Researcher: Our starting design is a 90-residue minibinder against phosphoribosylamine--glycine ligase from Corynebacterium.

The target sequence is: MSSVFTKIINGELPGRFIYRDDKVAAFLTIEPVAYGHTLVVPVEEVDKWTDIDQATWADMNDIAQQIGDGVIECFGSERAGYMIAGFEVPHAHIHIFPANDMSGYNLSTIMAADETDPAKMDDAAAKLRNFLGTDQNGYLP

The binder starts as: GAFERFLAEITQLARDGELTKYRFNKAVHVLIKRARRELANGTLSVEEHNAQSREIVAKARELLEGSGFSEDEVENILDVLRGRLERAPR

Co-folded model of the target and the binder:
């Protein structure tokens, strides 16, 4: 059975993509610690980040760094958070989020999906796409 | 400076047949980071940034046109580059 992230990537579930190509996808989490909280994932369903193909891993981190700069620029945070946990969904993912302190690293600070404002989620995605230069589906022009 | 490094990189990528959308976008990202640092520390004035931005857009067009992108793709890529360059000095 495919992961929830694979279902988002293949269009079975909705996603607000920031970046995508054949190897890497990035989209907003539906349970963010702050607006702009993005997941960077391999398109190939790999459980542990330590098992990701080295070339794909390098590409994921290039994209993660760009999104990190984007969250600082677009949301005015002091830093971008970078975290890998991986205990809930067996599909490797890097969390990138606007951060002003350690609270963003505490998963108890997430907004549940019904606590998010869809308009703010759409705006956050649009700002990050504009920063990266991607279209509404996350692809480079 | 930031602009000279960017031009050197995209020129070499074009010569190697490796100037892809991904690599161009990554190079733009690095350019903007370096330019913002130089603006912040005073080694690049806003006037110099704007002048070099106009020149770099023209040079990037030539390289992209020679790299197999369609006319529409080139225009879209350059529109993004212009926007990022305009926002950098803030």
């Amino acid at each position: 059975m495919s992961s929830v992230f694979t279902k988002i990537i293949n269009g079975e579930l909705p996603g607000r993509f920031i970046y995508r190509d054949d190897k890497v996808a990035a989209f907003l989490t539906i349970e963010p610690v702050a607006y702009g909280h993005t997941l960077v994932v391999p398109v190939e369903e790999v459980d542990k980040w330590t098992d990701i193909d080295q070339a794909t891993w390098a590409d994921m981190n290039d994209i993660a760094q760009q999104i990190g700069d984007g969250v600082i620029e677009c949301f005015g945070s002091e830093r971008a958070g970078y975290m890998i946990a991986g205990f809930e969904v067996p599909h490797a993912h890097i969390h990138i989020f606007p951060a002003n302190d350690m609270s963003g690293y505490n998963l108890s600070t997430i907004m549940a999906a019904d606590e998010t404002d869809p308009a703010k989620m759409d705006d956050a995605a649009a700002k990050l796409r504009n920063f990266l230069g991607t279209d509404q589906n996350g692809y480079l022009p | 400076g930031a602009f000279e490094r960017f031009l050197a990189e995209i020129t070499q990528l074009a010569r190697d047949g490796e100037l892809t959308k991904y690599r161009f976008n990554k190079a733009v990202h690095v350019l903007i980071k370096r330019a913002r640092r130089e603006l912040a520390n005073g080694t690049l004035s806003v006037e110099e940034h704007n002048a070099q931005s106009r020149e770099i857009v023209a040079k990037a067009r030539e390289l992209l046109e020679g790299s197999g992108f369609s006319e529409d793709e080139v225009e879209n890529i350059l529109d993004v580059l212009r926007g990022r360059l305009e926002r950098a000095p803030r």

How does it sit?

Modeller: All structures and binding effects here come from prediction, not laboratory measurement. Along binder helix 2, K26, K33 and R36 form salt bridges with the target's D62, D69 and E73. Binder Y22, N25 and H29 hydrogen-bond to target D62, Q66 and D69, and K21 to the backbone of target P141. From helix 4, binder N76 and V80 rest against target P141 and G133, while R84 hydrogen-bonds to the backbone of target F131. The binder's terminal R90 also pairs with target E73.

Researcher: The first trial changes the binder from Q to G at position 52. Would the complex be more or less stable?

Modeller: More stable, by prediction. Neither side chain nor backbone at this helix 3 position holds a steady target contact, before or after. Binder R84 gains a hydrogen bond to the backbone of target L132, though the contacts don't explain how. This becomes the parent sequence, the best so far and the base for further edits.

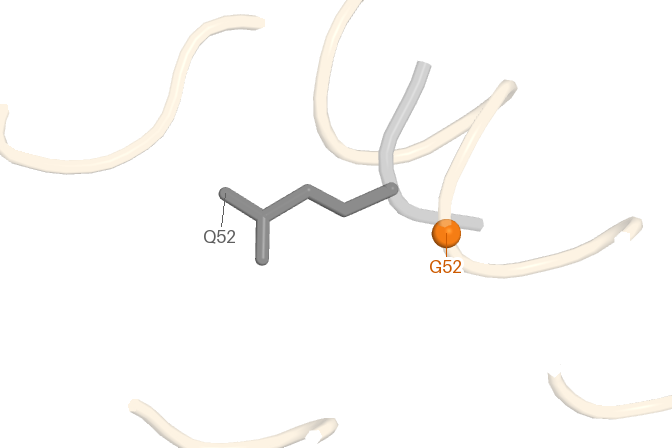
Q to G at position 52, with no target residue near enough to draw; close-ups show old side chains gray, new ones orange and target residues blue. Here and below, any dashes link polar atoms that lie close in one sampled model; the discussion ignores those that don't recur across predictions.

Researcher: Is R to D at position 84 a downgrade from the parent sequence?

Modeller: Yes, a large predicted downgrade. The arginine hydrogen-bonds to the backbone of target F131 and L132 and lies against L132. With aspartate, the binder cannot be placed reliably. A short, negative side chain probably cannot satisfy backbone carbonyls that need donors. The parent stays.

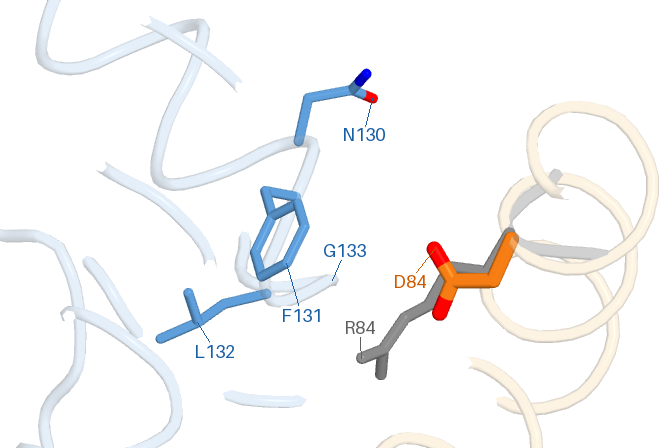
R to D at position 84, overlaid on the earlier pose, with target N130, F131, L132 and G133.

Researcher: Do H to R at position 29 and N to D at position 76 together strengthen the binder's hold?

Modeller: No, predicted binding gets much weaker, with no dependable pose. In the parent, H29 nestles against target Q66, D69 and F131 and hydrogen-bonds to D69, while N76 touches target P141. Arginine may fit poorly, or aspartate may be unwelcome near an acidic target, but the effects cannot be separated. Neither edit is kept.

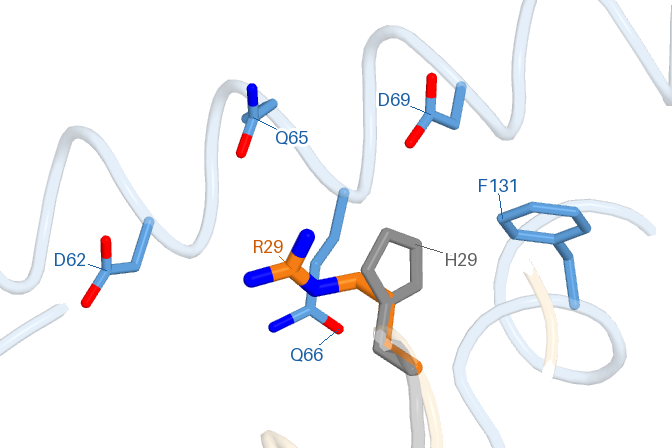
H to R at position 29, overlaid on the earlier pose, with target D62, Q65, Q66, D69 and F131.

Researcher: Is R to H at position 84 harmful or helpful?

Modeller: Very harmful in the model, so it is dropped. Histidine only grazes target F131 and L132. It can donate hydrogen bonds, but seems to lack arginine's reach toward that backbone.

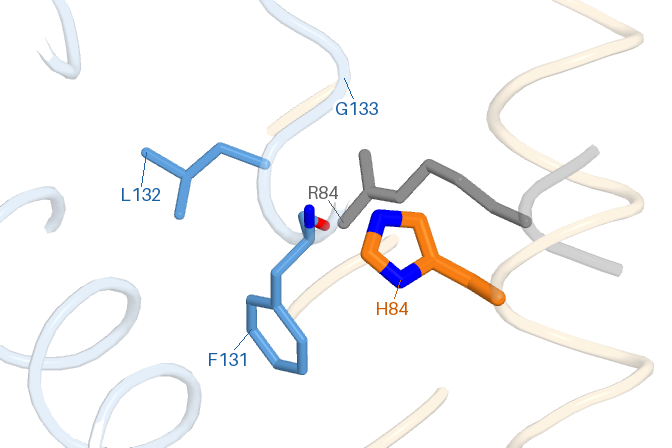
R to H at position 84, with target F131, L132 and G133.

Researcher: How does V to L at position 30 change binding?

Modeller: It boosts predicted binding and joins the parent sequence. Neither residue steadily contacts the target from this spot on helix 2. Elsewhere, binder K21 now meets target L140 and R84 meets G133, while binder Y22 leaves target D59. The larger leucine may subtly adjust how the helix sits.

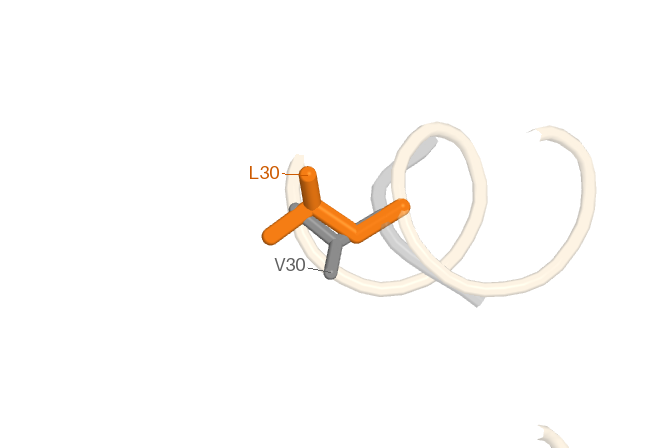
V to L at position 30, with no target residue near enough to draw.

Researcher: With H to L at position 29 and V to T at position 80, is the binder stronger or weaker?

Modeller: Much weaker, as predicted, so both are discarded. L29 still touches target Q66 and F131 but loses D69. V80 sat against target G133 and P141, which the more polar threonine hardly reaches. Binder Y22 gains contacts, but R84 loses its bond to target L132. Either edit could be responsible.

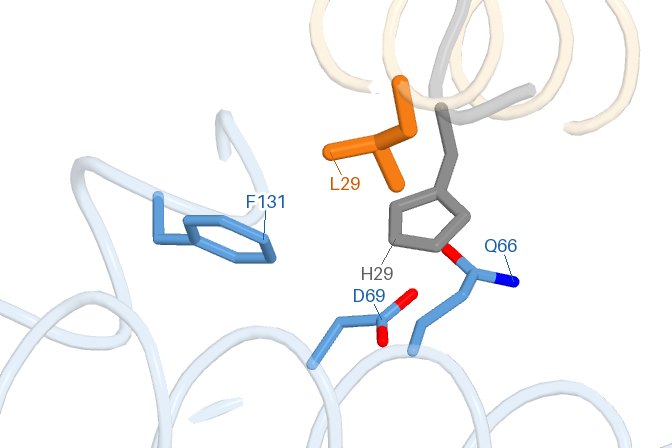
H to L at position 29, with target Q66, D69 and F131.

Researcher: Would S to A at position 67 make the complex more or less stable?

Modeller: About equally stable in the prediction. This helix 3 position makes no lasting target contact with or without the hydroxyl, and the parent keeps serine.

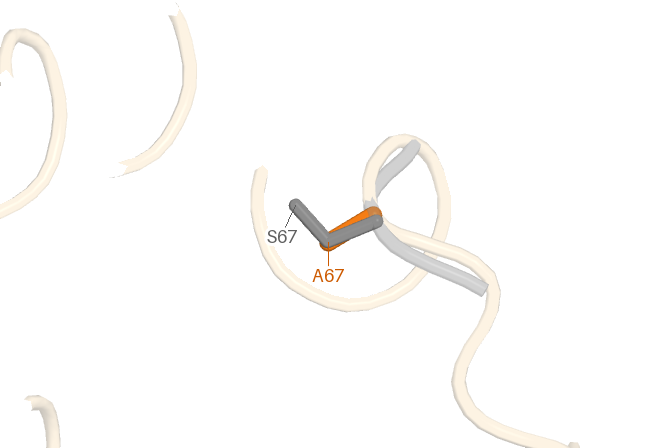
S to A at position 67, with no target residue near enough to draw.

Researcher: Should R to I at position 84 count as a downgrade?

Modeller: Yes, the predicted drop is steep. Isoleucine just brushes target L132, and its side chain cannot hydrogen-bond. Binder R36 also loses its packing against target E73. Hydrophobic bulk apparently cannot replace the backbone bonds, so arginine stays.

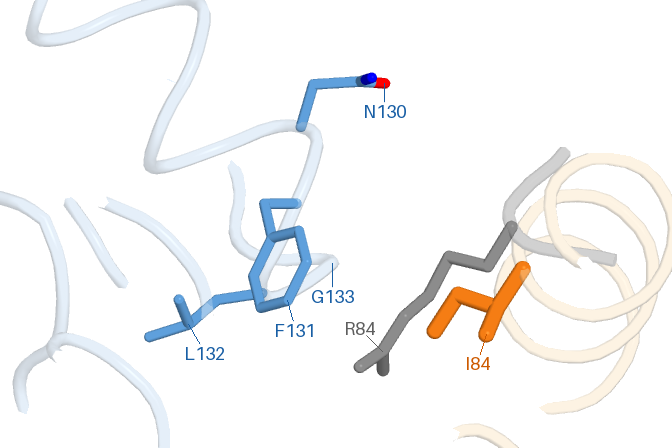
R to I at position 84, with target N130, F131, L132 and G133.

Researcher: Does I to V at position 56 strengthen the hold?

Modeller: No, computed binding stays roughly where it was. Both residues lie in helix 3 without steady target contact. Binder K21 slips off target L140 at little apparent cost. The parent is unchanged.

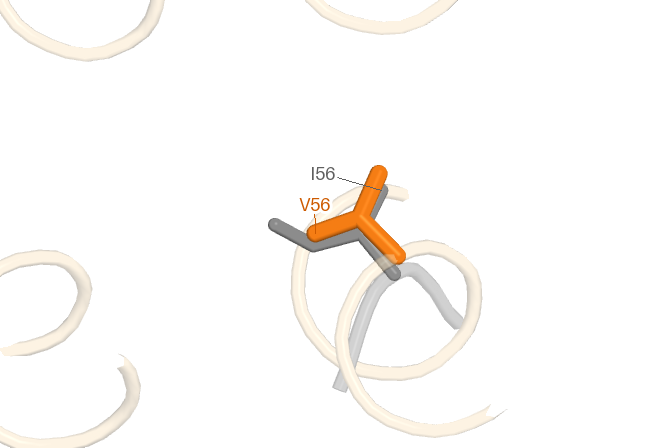
I to V at position 56, with no target residue near enough to draw.

Researcher: Is R to K at position 84 helpful or harmful?

Modeller: Predicted to be very harmful, and not kept. Lysine preserves the charge, plus the bond and packing with target L132, but loses F131 and G133. Among other shifts, binder R87 loses its bond to the backbone of target N130. Arginine's broad guanidinium group can bridge neighbouring carbonyls, which probably matters more than charge alone.

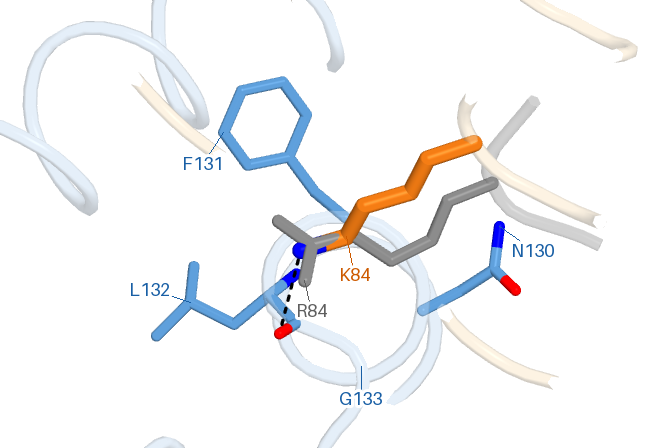
R to K at position 84, with target N130, F131, L132 and G133.

Researcher: What does K to R at position 21 do to binding?

Modeller: It sharply erodes predicted binding. Lysine touches target L140 and P141 and bonds to the P141 backbone. Arginine instead bonds to the backbone of target F131 and lies along L132, G133 and L140. The pose shifts, and binder H29 loses packing with target Q66 and D69. The new attachment may pull helix 2 out of place. Lysine stays.

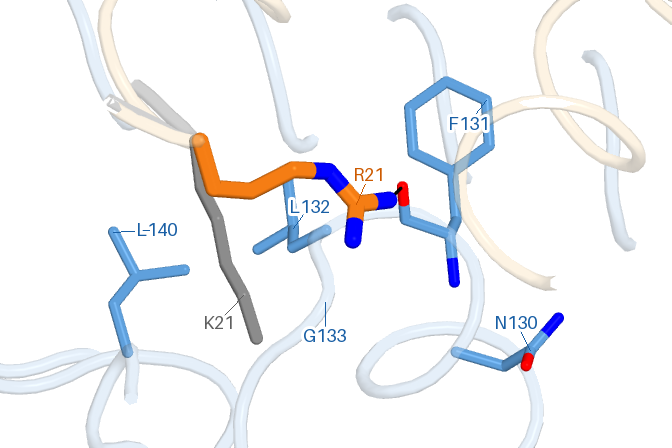
K to R at position 21, with the old binder overlaid on the new pose and target N130, F131, L132, G133 and L140.

Researcher: Does R to G at position 87 give a stronger or weaker binder?

Modeller: Weaker, the model says. The helix 4 arginine bonds to the backbone of target N130, whereas glycine makes no stable contact. Losing that bond plausibly explains the drop, though glycine may also loosen the helix. The edit is left out.

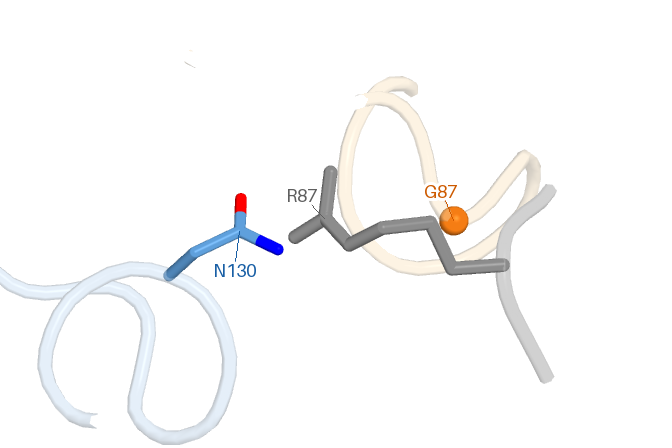
R to G at position 87, with target N130.

Researcher: With H to F at position 29 and R to Q at position 36, is the complex more or less stable?

Modeller: Far less stable by prediction, and the pair is rejected. The binder adopts a different pose, with F29 against target D62, I63 and Q66. R36's salt bridge to target E73 is gone, and glutamine only skims target D59. Losing that charge pair may let the helix move, but this trial isolates neither edit.

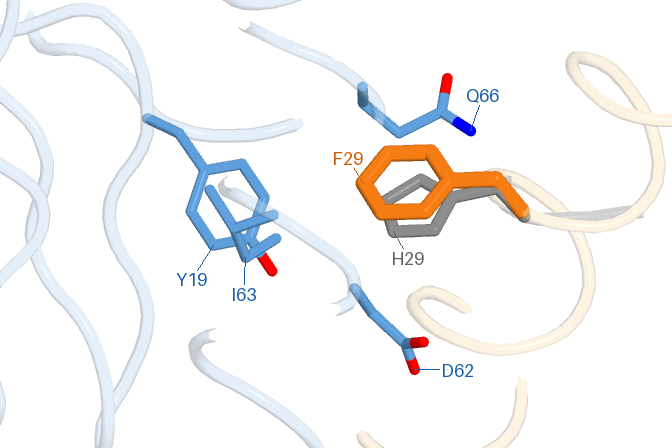
H to F at position 29, with the old binder overlaid on the new pose and target Y19, D62, I63 and Q66.

Researcher: Is K to Q at position 33 a downgrade?

Modeller: Yes, a severe one in the model, which finds no trustworthy pose. Neutral glutamine cannot reproduce lysine's salt bridge to target D69, suggesting that this pair helps position helix 2. The parent keeps lysine.

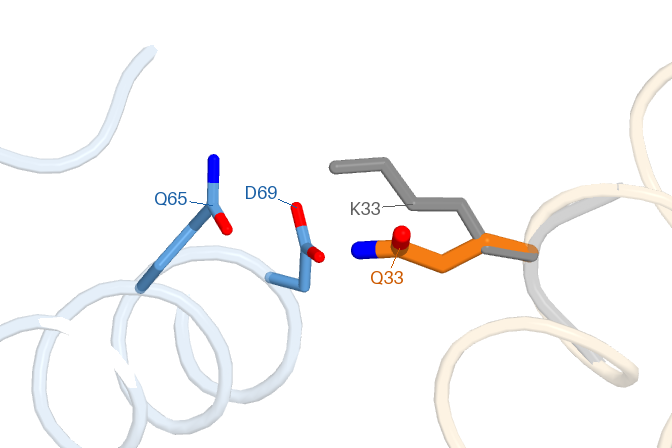
K to Q at position 33, overlaid on the earlier pose, with target Q65 and D69.

Researcher: Does R to Y at position 36 tighten the hold?

Modeller: No, binding is expected to weaken. Tyrosine gives up the salt bridge and packing with target E73 and finds no steady partner. As with glutamine, the missing positive charge is a likely cost. Arginine remains.

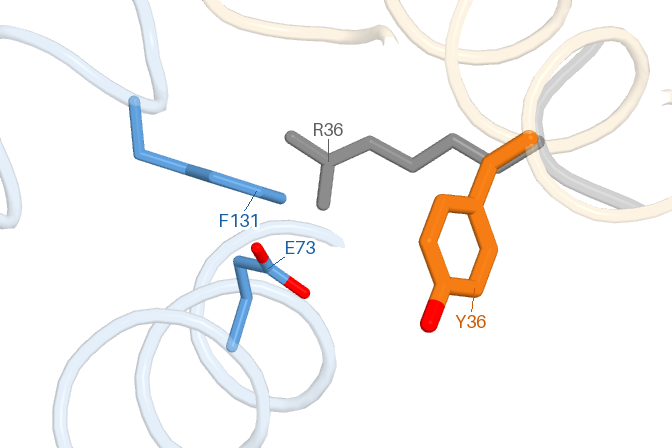
R to Y at position 36, with target E73 and F131.

Researcher: Is I to L at position 32 harmful or helpful?

Modeller: Helpful, as computed, and it enters the parent sequence. Neither residue holds a target contact from this helix 2 position. Binder Y22 gains target Y19 and N25 bonds to the backbone of target L132, while K21 leaves target L140. Leucine suits helices better than isoleucine, so the benefit may be indirect.

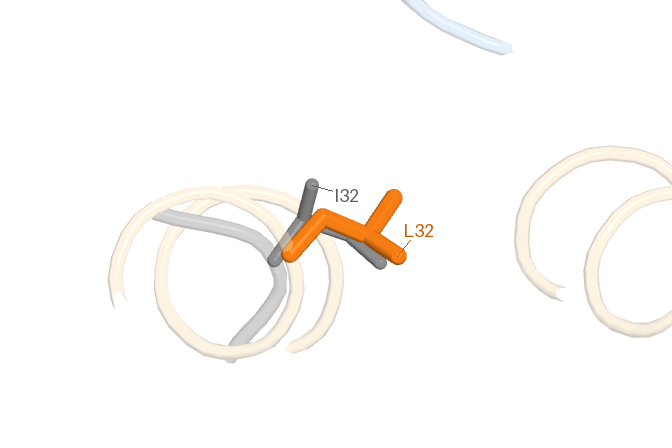
I to L at position 32, with no target residue near enough to draw.

Researcher: How do Y to F at position 22 and H to F at position 29 change binding?

Modeller: Together they boost predicted binding and are kept. F22 gives up the hydrogen bond to target D62 but extends its packing from Y19 and I63 to D59 and D62. F29 loses the bond to target D69 yet still lies against Q66, D69 and F131, this time with binder R36 present. Binder N25 trades target L132 for Q66. Aromatic packing seems to offset the lost bonds, though neither edit can be credited alone.

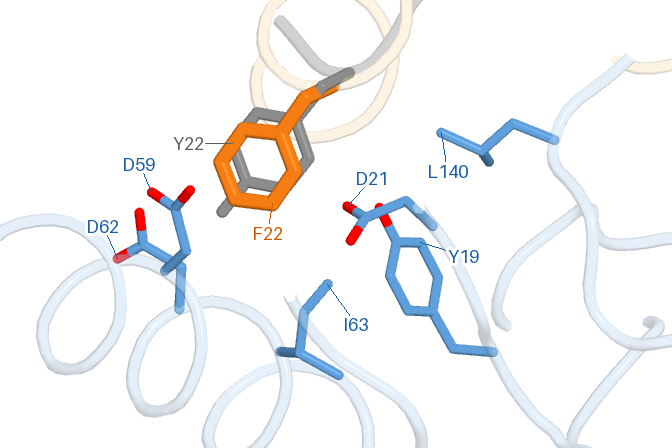
Y to F at position 22, with target Y19, D21, D59, D62, I63 and L140.

Researcher: Which design is best overall?

Modeller: That last variant, carrying G52, L30, L32, F22 and F29. Its predicted binding is far better than the starting design's, and its interface is modelled with confidence.

Its sequence is: GAFERFLAEITQLARDGELTKFRFNKAVFLLLKRARRELANGTLSVEEHNAGSREIVAKARELLEGSGFSEDEVENILDVLRGRLERAPR

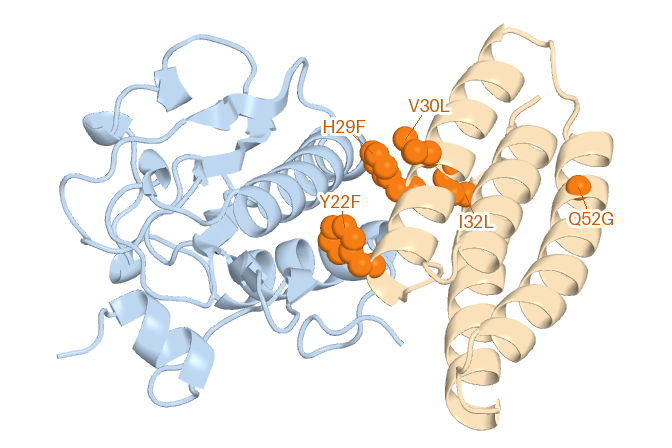
The final complex, with the target pale blue, the binder pale orange and side chains that differ from the start as orange spheres.

Researcher: What does this target want from a binder?

Modeller: The predictions favor positive side chains along helix 2: K33 facing target D69, R36 facing D69 and E73, and the untested K26 facing D62. They favor phenylalanines as a pair at binder positions 22 and 29, covering target Y19, I63, Q66 and F131. The target's exposed backbone suits particular donors: lysine at binder position 21 for P141, and arginines at 84 for F131 and L132 and at 87 for N130. Binder I77 and V80 supply nonpolar packing at target P141, and G52, L30 and L32 appear to help indirectly.

The predictions disfavor removing the charge at binder positions 33 or 36, or losing R87. They also warn against treating lysine and arginine as interchangeable, since the swap is very costly at both 21 and 84.